# A nanobody against the Actinomycetes (S)-ureidoglycine aminohydrolase cupin domain

A tryptophan sits on one of the strands of this binding site, a broad aromatic ring on a surface otherwise rich in glutamate and aspartate. The site belongs to an (S)-ureidoglycine aminohydrolase cupin domain-containing protein from Actinomycetes, and the binder is a 125-residue nanobody. Every structure and outcome here comes from computation, with nothing measured in a lab.

Target sequence: MTALQPNGVLRAAHVPVELVDVPADQSVAGRPQTGSVELGTLGEVEVGIWEMTEGTMTDVESDEIFVVLSGRATVEFADGTEPLTLVAGDVVRLAEGARTTWTVTERLRKIYLT

Starting nanobody: QVQLVESGGGSVQAGGSLRLSCAASGSTSRIHAMGWFRQAPGKEREGVAALVVSVGITYYADSVKGRFTVSLDNAKNTVYLQMNSLKPEDTALYYCAAIRYSHNGYLGPQDMKYWGQGTQVTVSA

Numbering is sequential along each chain rather than by an antibody scheme. At the start, the binder's CDR3 places His103 against the target's tryptophan, Trp50, and Tyr101 against target Tyr112 and Thr114. Binder His32 in CDR1 and Val55 in CDR2 both touch target Val60.

Each step makes three replacements in the nanobody and is compared with the best design so far. Because they arrive together, any explanation involving a single replacement is an inference.

## Around target Trp50 and Val60

Step 1 makes p.His32Phe, p.Tyr101His and p.His103Trp, and the set is predicted to be tolerated, with no clear change. Binder Phe32 still lies against target Val60 but cannot form the histidine's hydrogen bonds to Ser62 and Glu96. His101 retains only target Thr114, while the larger Trp103 stays on Trp50 and extends to Glu64 and Thr114. Wider packing may offset the lost hydrogen bonds. The starting design is kept.

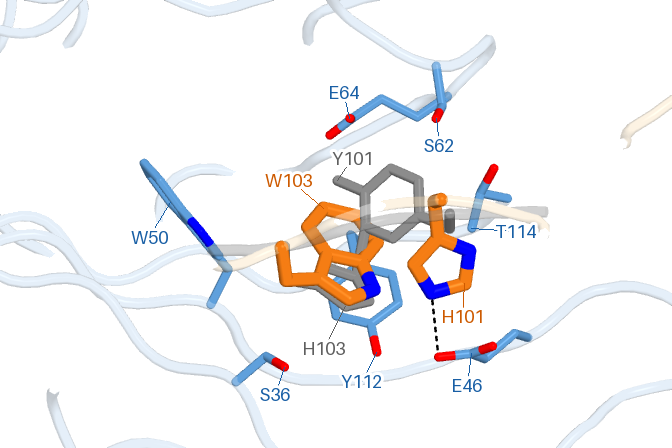
Replacements p.His103Trp and p.Tyr101His near target Trp50, Glu64, Tyr112 and Thr114, with old side chains gray, new ones orange and target residues blue. In every panel, a dashed line is a polar contact in that particular model; the description keeps to bonds found in a majority of the models.

With p.His32Ser, p.Ser54Leu and p.Tyr59Arg in step 2, predicted binding is much weaker. No reliable placement of the nanobody emerges, so there are no new contacts to inspect. In CDR2, binder Ser54 and Tyr59 only graze the target beforehand. That makes the loss of the His32 ring from target Val60 a plausible cause, since the phenylalanine of step 1 preserves that contact.

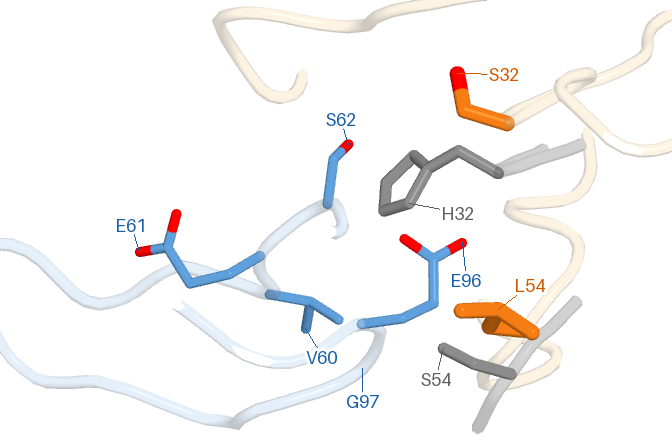
Replacements p.Ser54Leu and p.His32Ser beside target Val60, Ser62, Glu96 and Gly97.

Step 3 combines p.Val52Asn, p.Ser54Ala and p.Asn104Asp and is predicted to be very damaging. The complex again has no dependable model. All three original residues touch the target only lightly, so their contacts do not explain the result. Binder Asp104 may be a poor match for an already acidic surface.

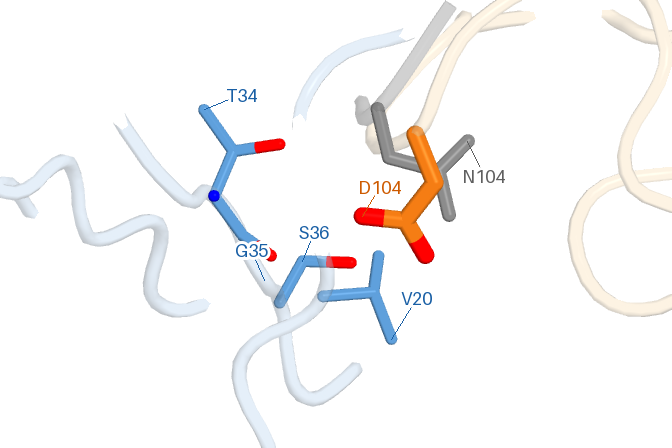
Replacement p.Asn104Asp near target Val20, Thr34, Gly35 and Ser36.

## CDR3 and the target loop from Glu18 to Gln26

Step 4 introduces p.Ser102Gly, p.Asn104Ala and p.Gln110Arg, and the design is predicted to bind more tightly. The backbone of binder Gly102 now hydrogen-bonds to target Ser62. Ala104 rests on target Val22 and makes a backbone hydrogen bond to Asp59. Arg110 forms a salt bridge with target Glu18, where the glutamine has no lasting contact. Smaller side chains probably let CDR3 settle closer, while the arginine supplies a complementary charge. This becomes the best design so far.

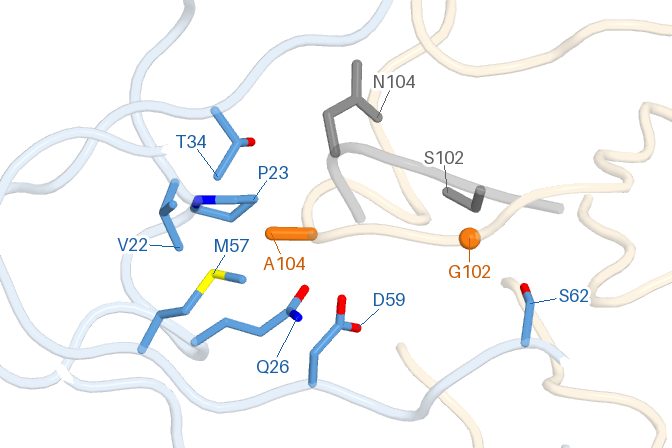
Replacements p.Asn104Ala and p.Ser102Gly with target Val22, Asp59 and Ser62.

The replacements of step 5, p.Ile57Val, p.Gly105Met and p.Tyr106Leu, are predicted to destabilize the complex. Binder Leu106 loses the tyrosine's hydrogen bonds to target Asp59 and the Val60 backbone. Met105 covers target Val20, Val22 and Pro23 but gives up the glycine's backbone bond to Gln26, and Val57 shifts from target Arg99 to Val60. The added hydrophobic contact apparently does not make up for the polar ones. The set is dropped.

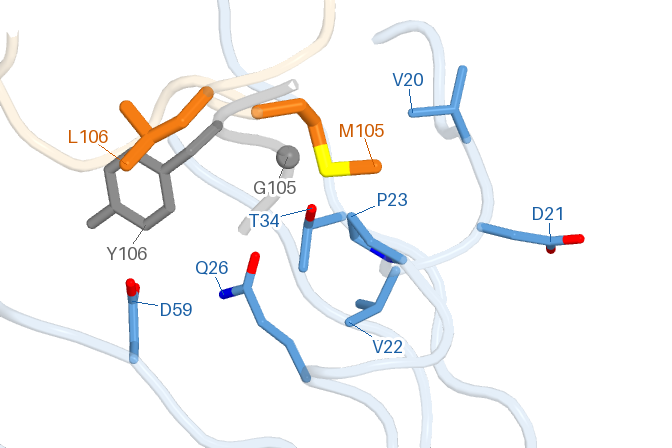
Replacements p.Gly105Met and p.Tyr106Leu among target Val20, Val22, Pro23, Gln26 and Asp59.

Predicted binding is weaker for p.Arg30Ile, p.Val52Asn and p.Gly105Asp in step 6. In CDR1, binder Ile30 only brushes target Glu44, whose backbone the arginine reaches with a hydrogen bond. Asn52 loosens the contact with target Val60, and Asp105 touches Pro23 in place of the backbone bond to Gln26. Any of these losses could contribute, and the step 4 design stays.

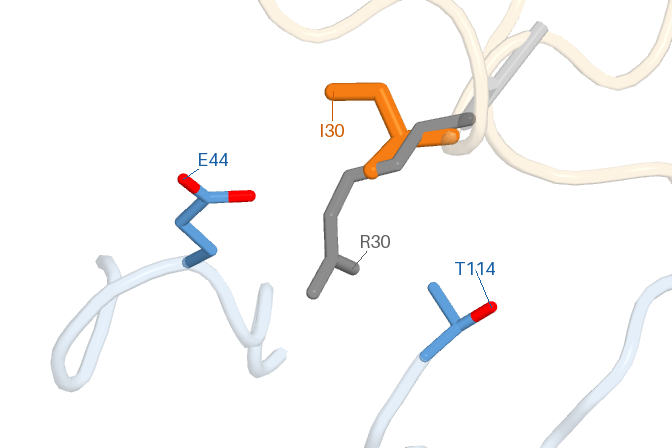
Replacement p.Arg30Ile beside target Glu44 and Thr114.

## CDR3 between target Thr114 and Pro23

Step 7, with p.Arg100Leu, p.Tyr101Phe and p.Gly108Leu, is predicted to be advantageous. Binder Leu108 gains packing against target Pro23, a suitable nonpolar partner, and CDR2 picks up contacts with target Asp25, Gln26 and Val60. Phe101 lies against target Glu46 and Thr114, without the tyrosine's hydrogen bonds to Glu64 and Lys110. Leu100 loses the arginine's bonds to the target backbone at Glu44 and Thr114. Those hydrogen bonds seem dispensable alongside the new packing. All three replacements are carried forward.

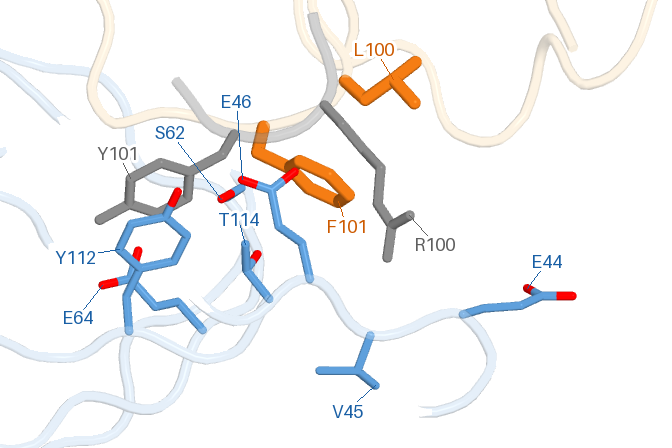
Replacements p.Tyr101Phe and p.Arg100Leu near target Glu44, Glu46, Glu64 and Thr114.

In step 8, p.Phe101Lys, p.His103Lys and p.Arg110Ile give a design predicted to bind more weakly. The binder's new lysines form salt bridges, Lys101 with target Glu96 and Lys103 with Glu38, but position 103 leaves target Trp50 and Tyr112. Ile110 cannot make the arginine's hydrogen bonds to the target backbone at Glu18 and Thr34. Even on an acidic surface, extra charge pairs seem a poor exchange for these fitted contacts. The set is not kept.

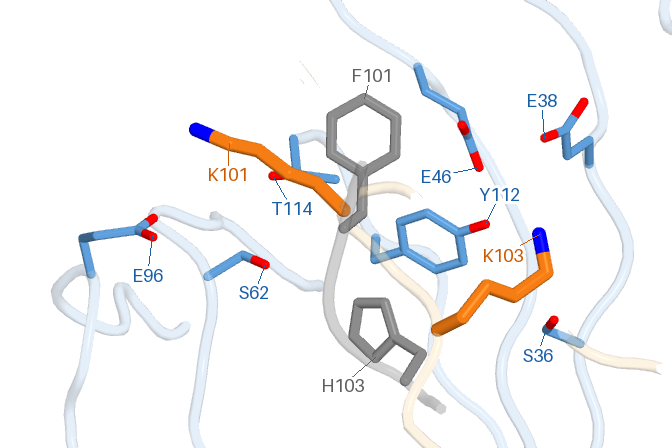
Replacements p.His103Lys and p.Phe101Lys with target Ser36, Glu38, Glu96 and Tyr112.

Step 9 makes p.Ile57Val, p.Gly102Arg and p.Tyr106Arg, which together are predicted to be damaging. Binder Arg102 keeps the backbone bond to target Ser62 but adds nothing. Arg106 pairs with target Asp59 while losing the tyrosine's hold on Gln26, and Val57 no longer reaches Arg99. Nearby binder contacts with target Asp25 disappear too, which suggests a looser grip on that loop. The step 7 design stays.

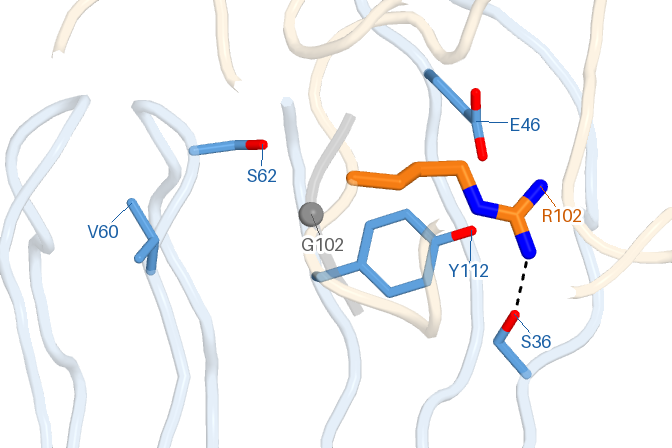
Replacement p.Gly102Arg near target Val60, Ser62 and Tyr112.

For p.Phe101Thr, p.Leu107Met and p.Arg110Glu in step 10, predicted binding is far weaker. Binder Thr101 keeps target Thr114 but loses Glu46, and Met107 loses a faint contact with Pro23. Glu110 makes none of the arginine's contacts with target Glu18, Val20 and Thr34. A negative charge near Glu18 is likely to be repelled, and the missing ring at 101 may add to the cost. The set is dropped.

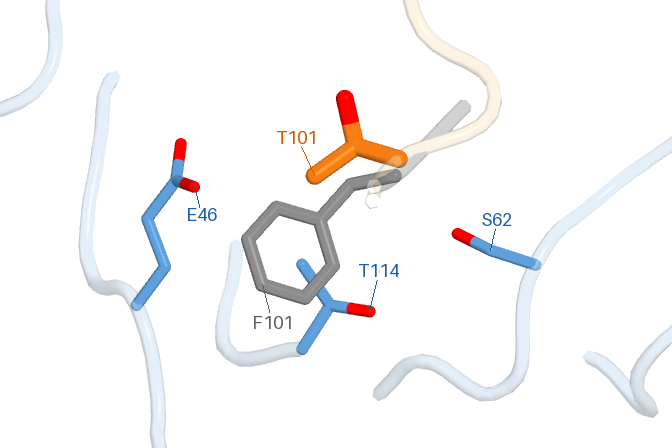
Replacement p.Phe101Thr beside target Glu46, Ser62 and Thr114.

Step 11 brings p.Arg30Tyr, p.Gly105Asn and p.Leu108Arg and is predicted to destabilize the complex severely. The bound arrangement becomes too uncertain to read. The set removes binder Arg30's salt bridge with target Glu44, the leucine that covers target Pro23, and a glycine that may help CDR3 bend. Their effects cannot be separated, and none is kept.

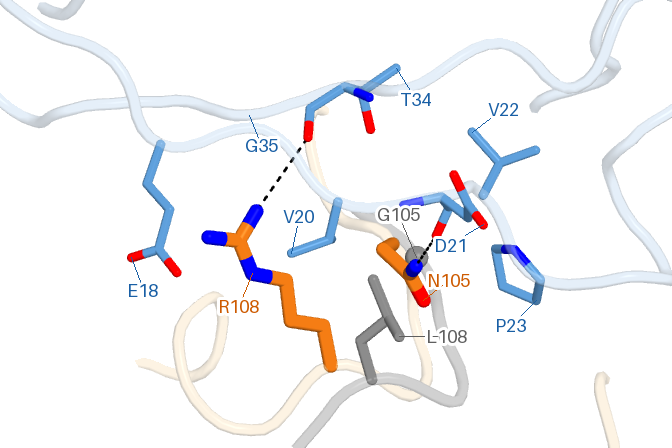
Replacements p.Leu108Arg and p.Gly105Asn near target Glu18, Val20 and Pro23.

The step 12 design, carrying p.Gly102Ser, p.Leu107Arg and p.Leu108Ile, is predicted to bind more weakly. Each new residue adds a contact with the target: Ser102 a hydrogen bond to Asp59, Arg107 a salt bridge with Asp25, and Ile108 packing on Val20. However, binder Lys65 loses its own bridge to target Asp25, and His103 leaves target Glu64. The gains may simply displace existing interactions. Step 7 still provides the best design so far.

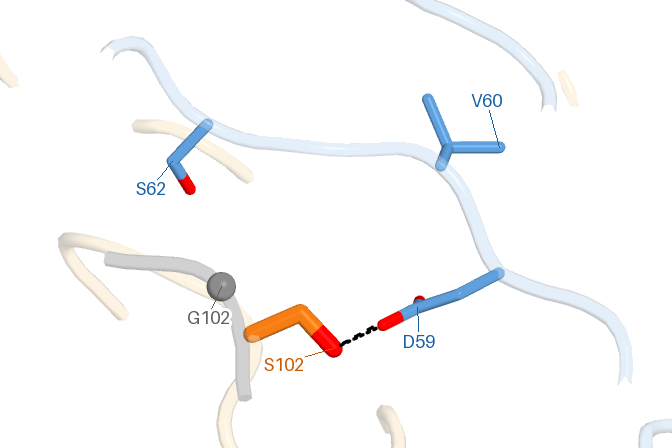
Replacement p.Gly102Ser with target Asp59, Val60 and Ser62.

## The target's strands and their glutamates

Step 13 makes p.His103Gln, p.Asp111Asn and p.Met112Tyr, and these are predicted to stabilize the complex. Binder Gln103 stays against target Trp50 and hydrogen-bonds to Ser36, giving up the histidine's contacts with target Glu64 and Tyr112. Elsewhere, binder His32 gains packing on target Glu61 and Glu96. Binder positions 111 and 112 have no persistent target contact before or after, though removing the aspartate may ease long-range repulsion. This becomes the best design so far.

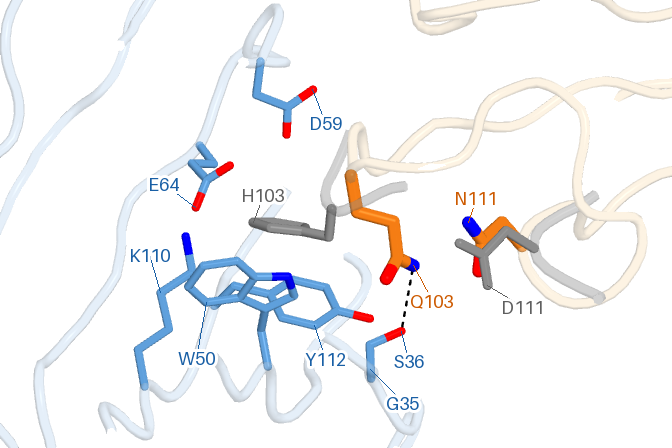
Replacements p.His103Gln and p.Asp111Asn with target Ser36, Trp50, Glu64 and Tyr112.

Together, p.His32Leu, p.Val55Gln and p.Tyr106Met in step 14 are predicted to be highly damaging. The nanobody has no trustworthy position on the target. Beforehand, binder His32 lies against target Val60, Glu61, Ser62 and Glu96, Val55 touches Gly97, and Tyr106 hydrogen-bonds to the Val60 backbone. Disturbing all three CDRs around one patch probably removes too much support, and leucine may be the wrong shape where histidine and phenylalanine both fit. The set is dropped.

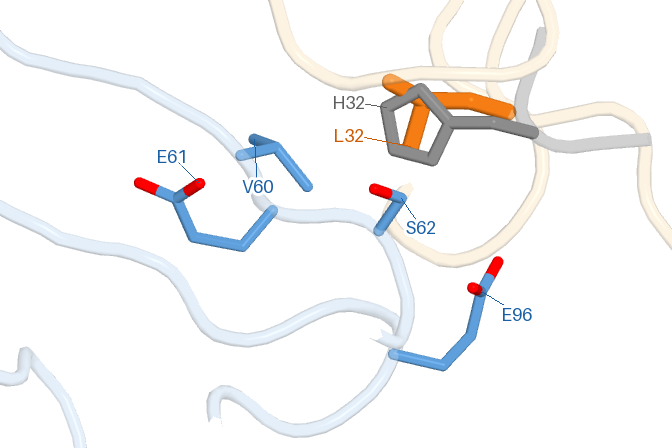
Replacement p.His32Leu beside target Val60, Glu61, Ser62 and Glu96.

Step 15 makes p.Val52Tyr, p.Tyr59Met and p.Lys113Arg, and predicted binding is much weaker. Binder Arg113 keeps the lysine's salt bridges with target Glu38 and Glu46, and Met59 remains peripheral. Tyr52 gains contacts with target Asp59 and Val60, while binder Tyr106 and Arg110 lose their bonds to the target backbone. The bulkier residue at 52 may nudge CDR3 aside, but the contacts do not account for so large a change. The step 13 design stays.

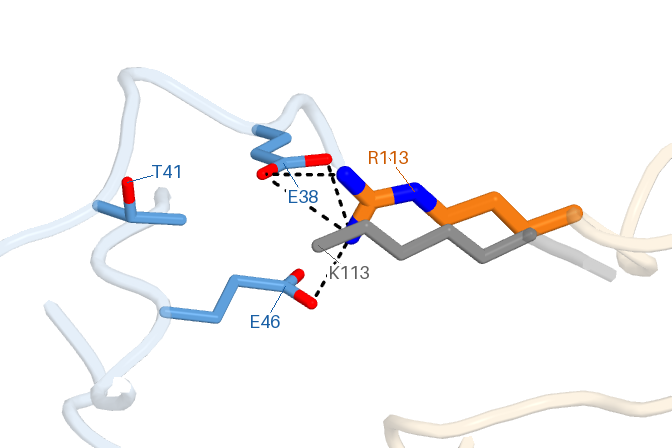
Replacement p.Lys113Arg with target Glu38, Thr41 and Glu46.

With p.Ala104Gly, p.Gly105Glu and p.Arg110Lys, step 16 is predicted to bind far more weakly. Binder Gly104 retains the backbone bond to target Asp59 but has no methyl group to rest on Val22 and Met57. Glu105 engages target Thr34 instead of Gln26. Lys110 only skims target Glu18 despite keeping the positive charge, which suggests that arginine's reach and branched tip matter. The set is not kept.

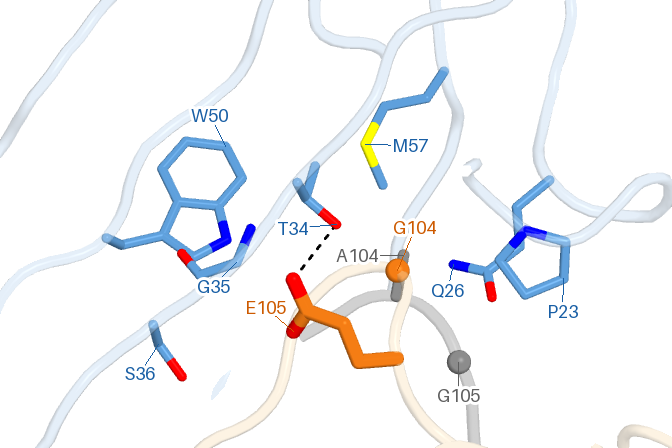
Replacements p.Ala104Gly and p.Gly105Glu among target Gln26, Thr34, Trp50 and Met57.

## The whole interface

The best design overall comes from step 13 and carries the replacements of steps 4, 7 and 13, all in CDR3. It is predicted to bind far more tightly than the start, and its interface is modelled with confidence.

Final nanobody: QVQLVESGGGSVQAGGSLRLSCAASGSTSRIHAMGWFRQAPGKEREGVAALVVSVGITYYADSVKGRFTVSLDNAKNTVYLQMNSLKPEDTALYYCAAILFGQAGYLLPRNYKYWGQGTQVTVSA

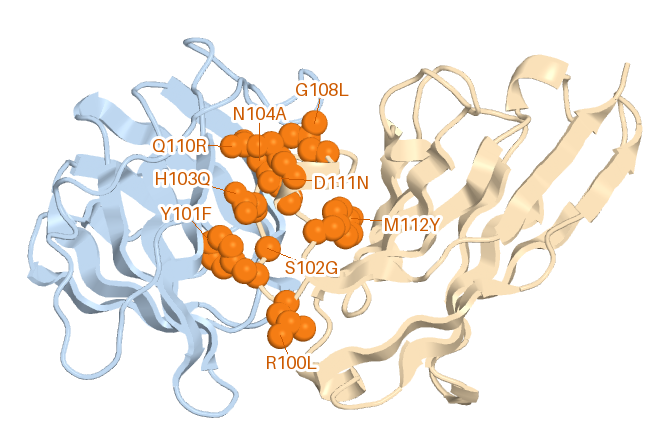
The final complex, with the target pale blue, the binder pale orange and side chains that differ from the start shown as orange spheres.

The predictions favor a CDR3 that lies close along the target's strands. Binder position 101 suits a ring, with phenylalanine against target Trp50, Tyr112 and Thr114. Position 103 suits a neutral side chain that stays on Trp50, with glutamine also reaching Ser36. Small residues at binder Gly102, Ala104 and Gly105 accompany backbone hydrogen bonds to target Ser62, Asp59 and Gln26. Around target Val60, the favored binder residues are His32 and Tyr106, supported by CDR2's Val55 on target Gly97 and Ile57 on Arg99.

Positive charge is favored in particular places: binder Arg110 at target Glu18, Lys113 at Glu38 and Glu46, and Arg30 beside Glu44. Although no replacement is tested alone, the predictions argue against adding acidic residues to CDR3, enlarging binder positions 102 or 105, removing the rings at 32, 101 or 106, changing Val52, or trading well-fitted contacts for extra salt bridges.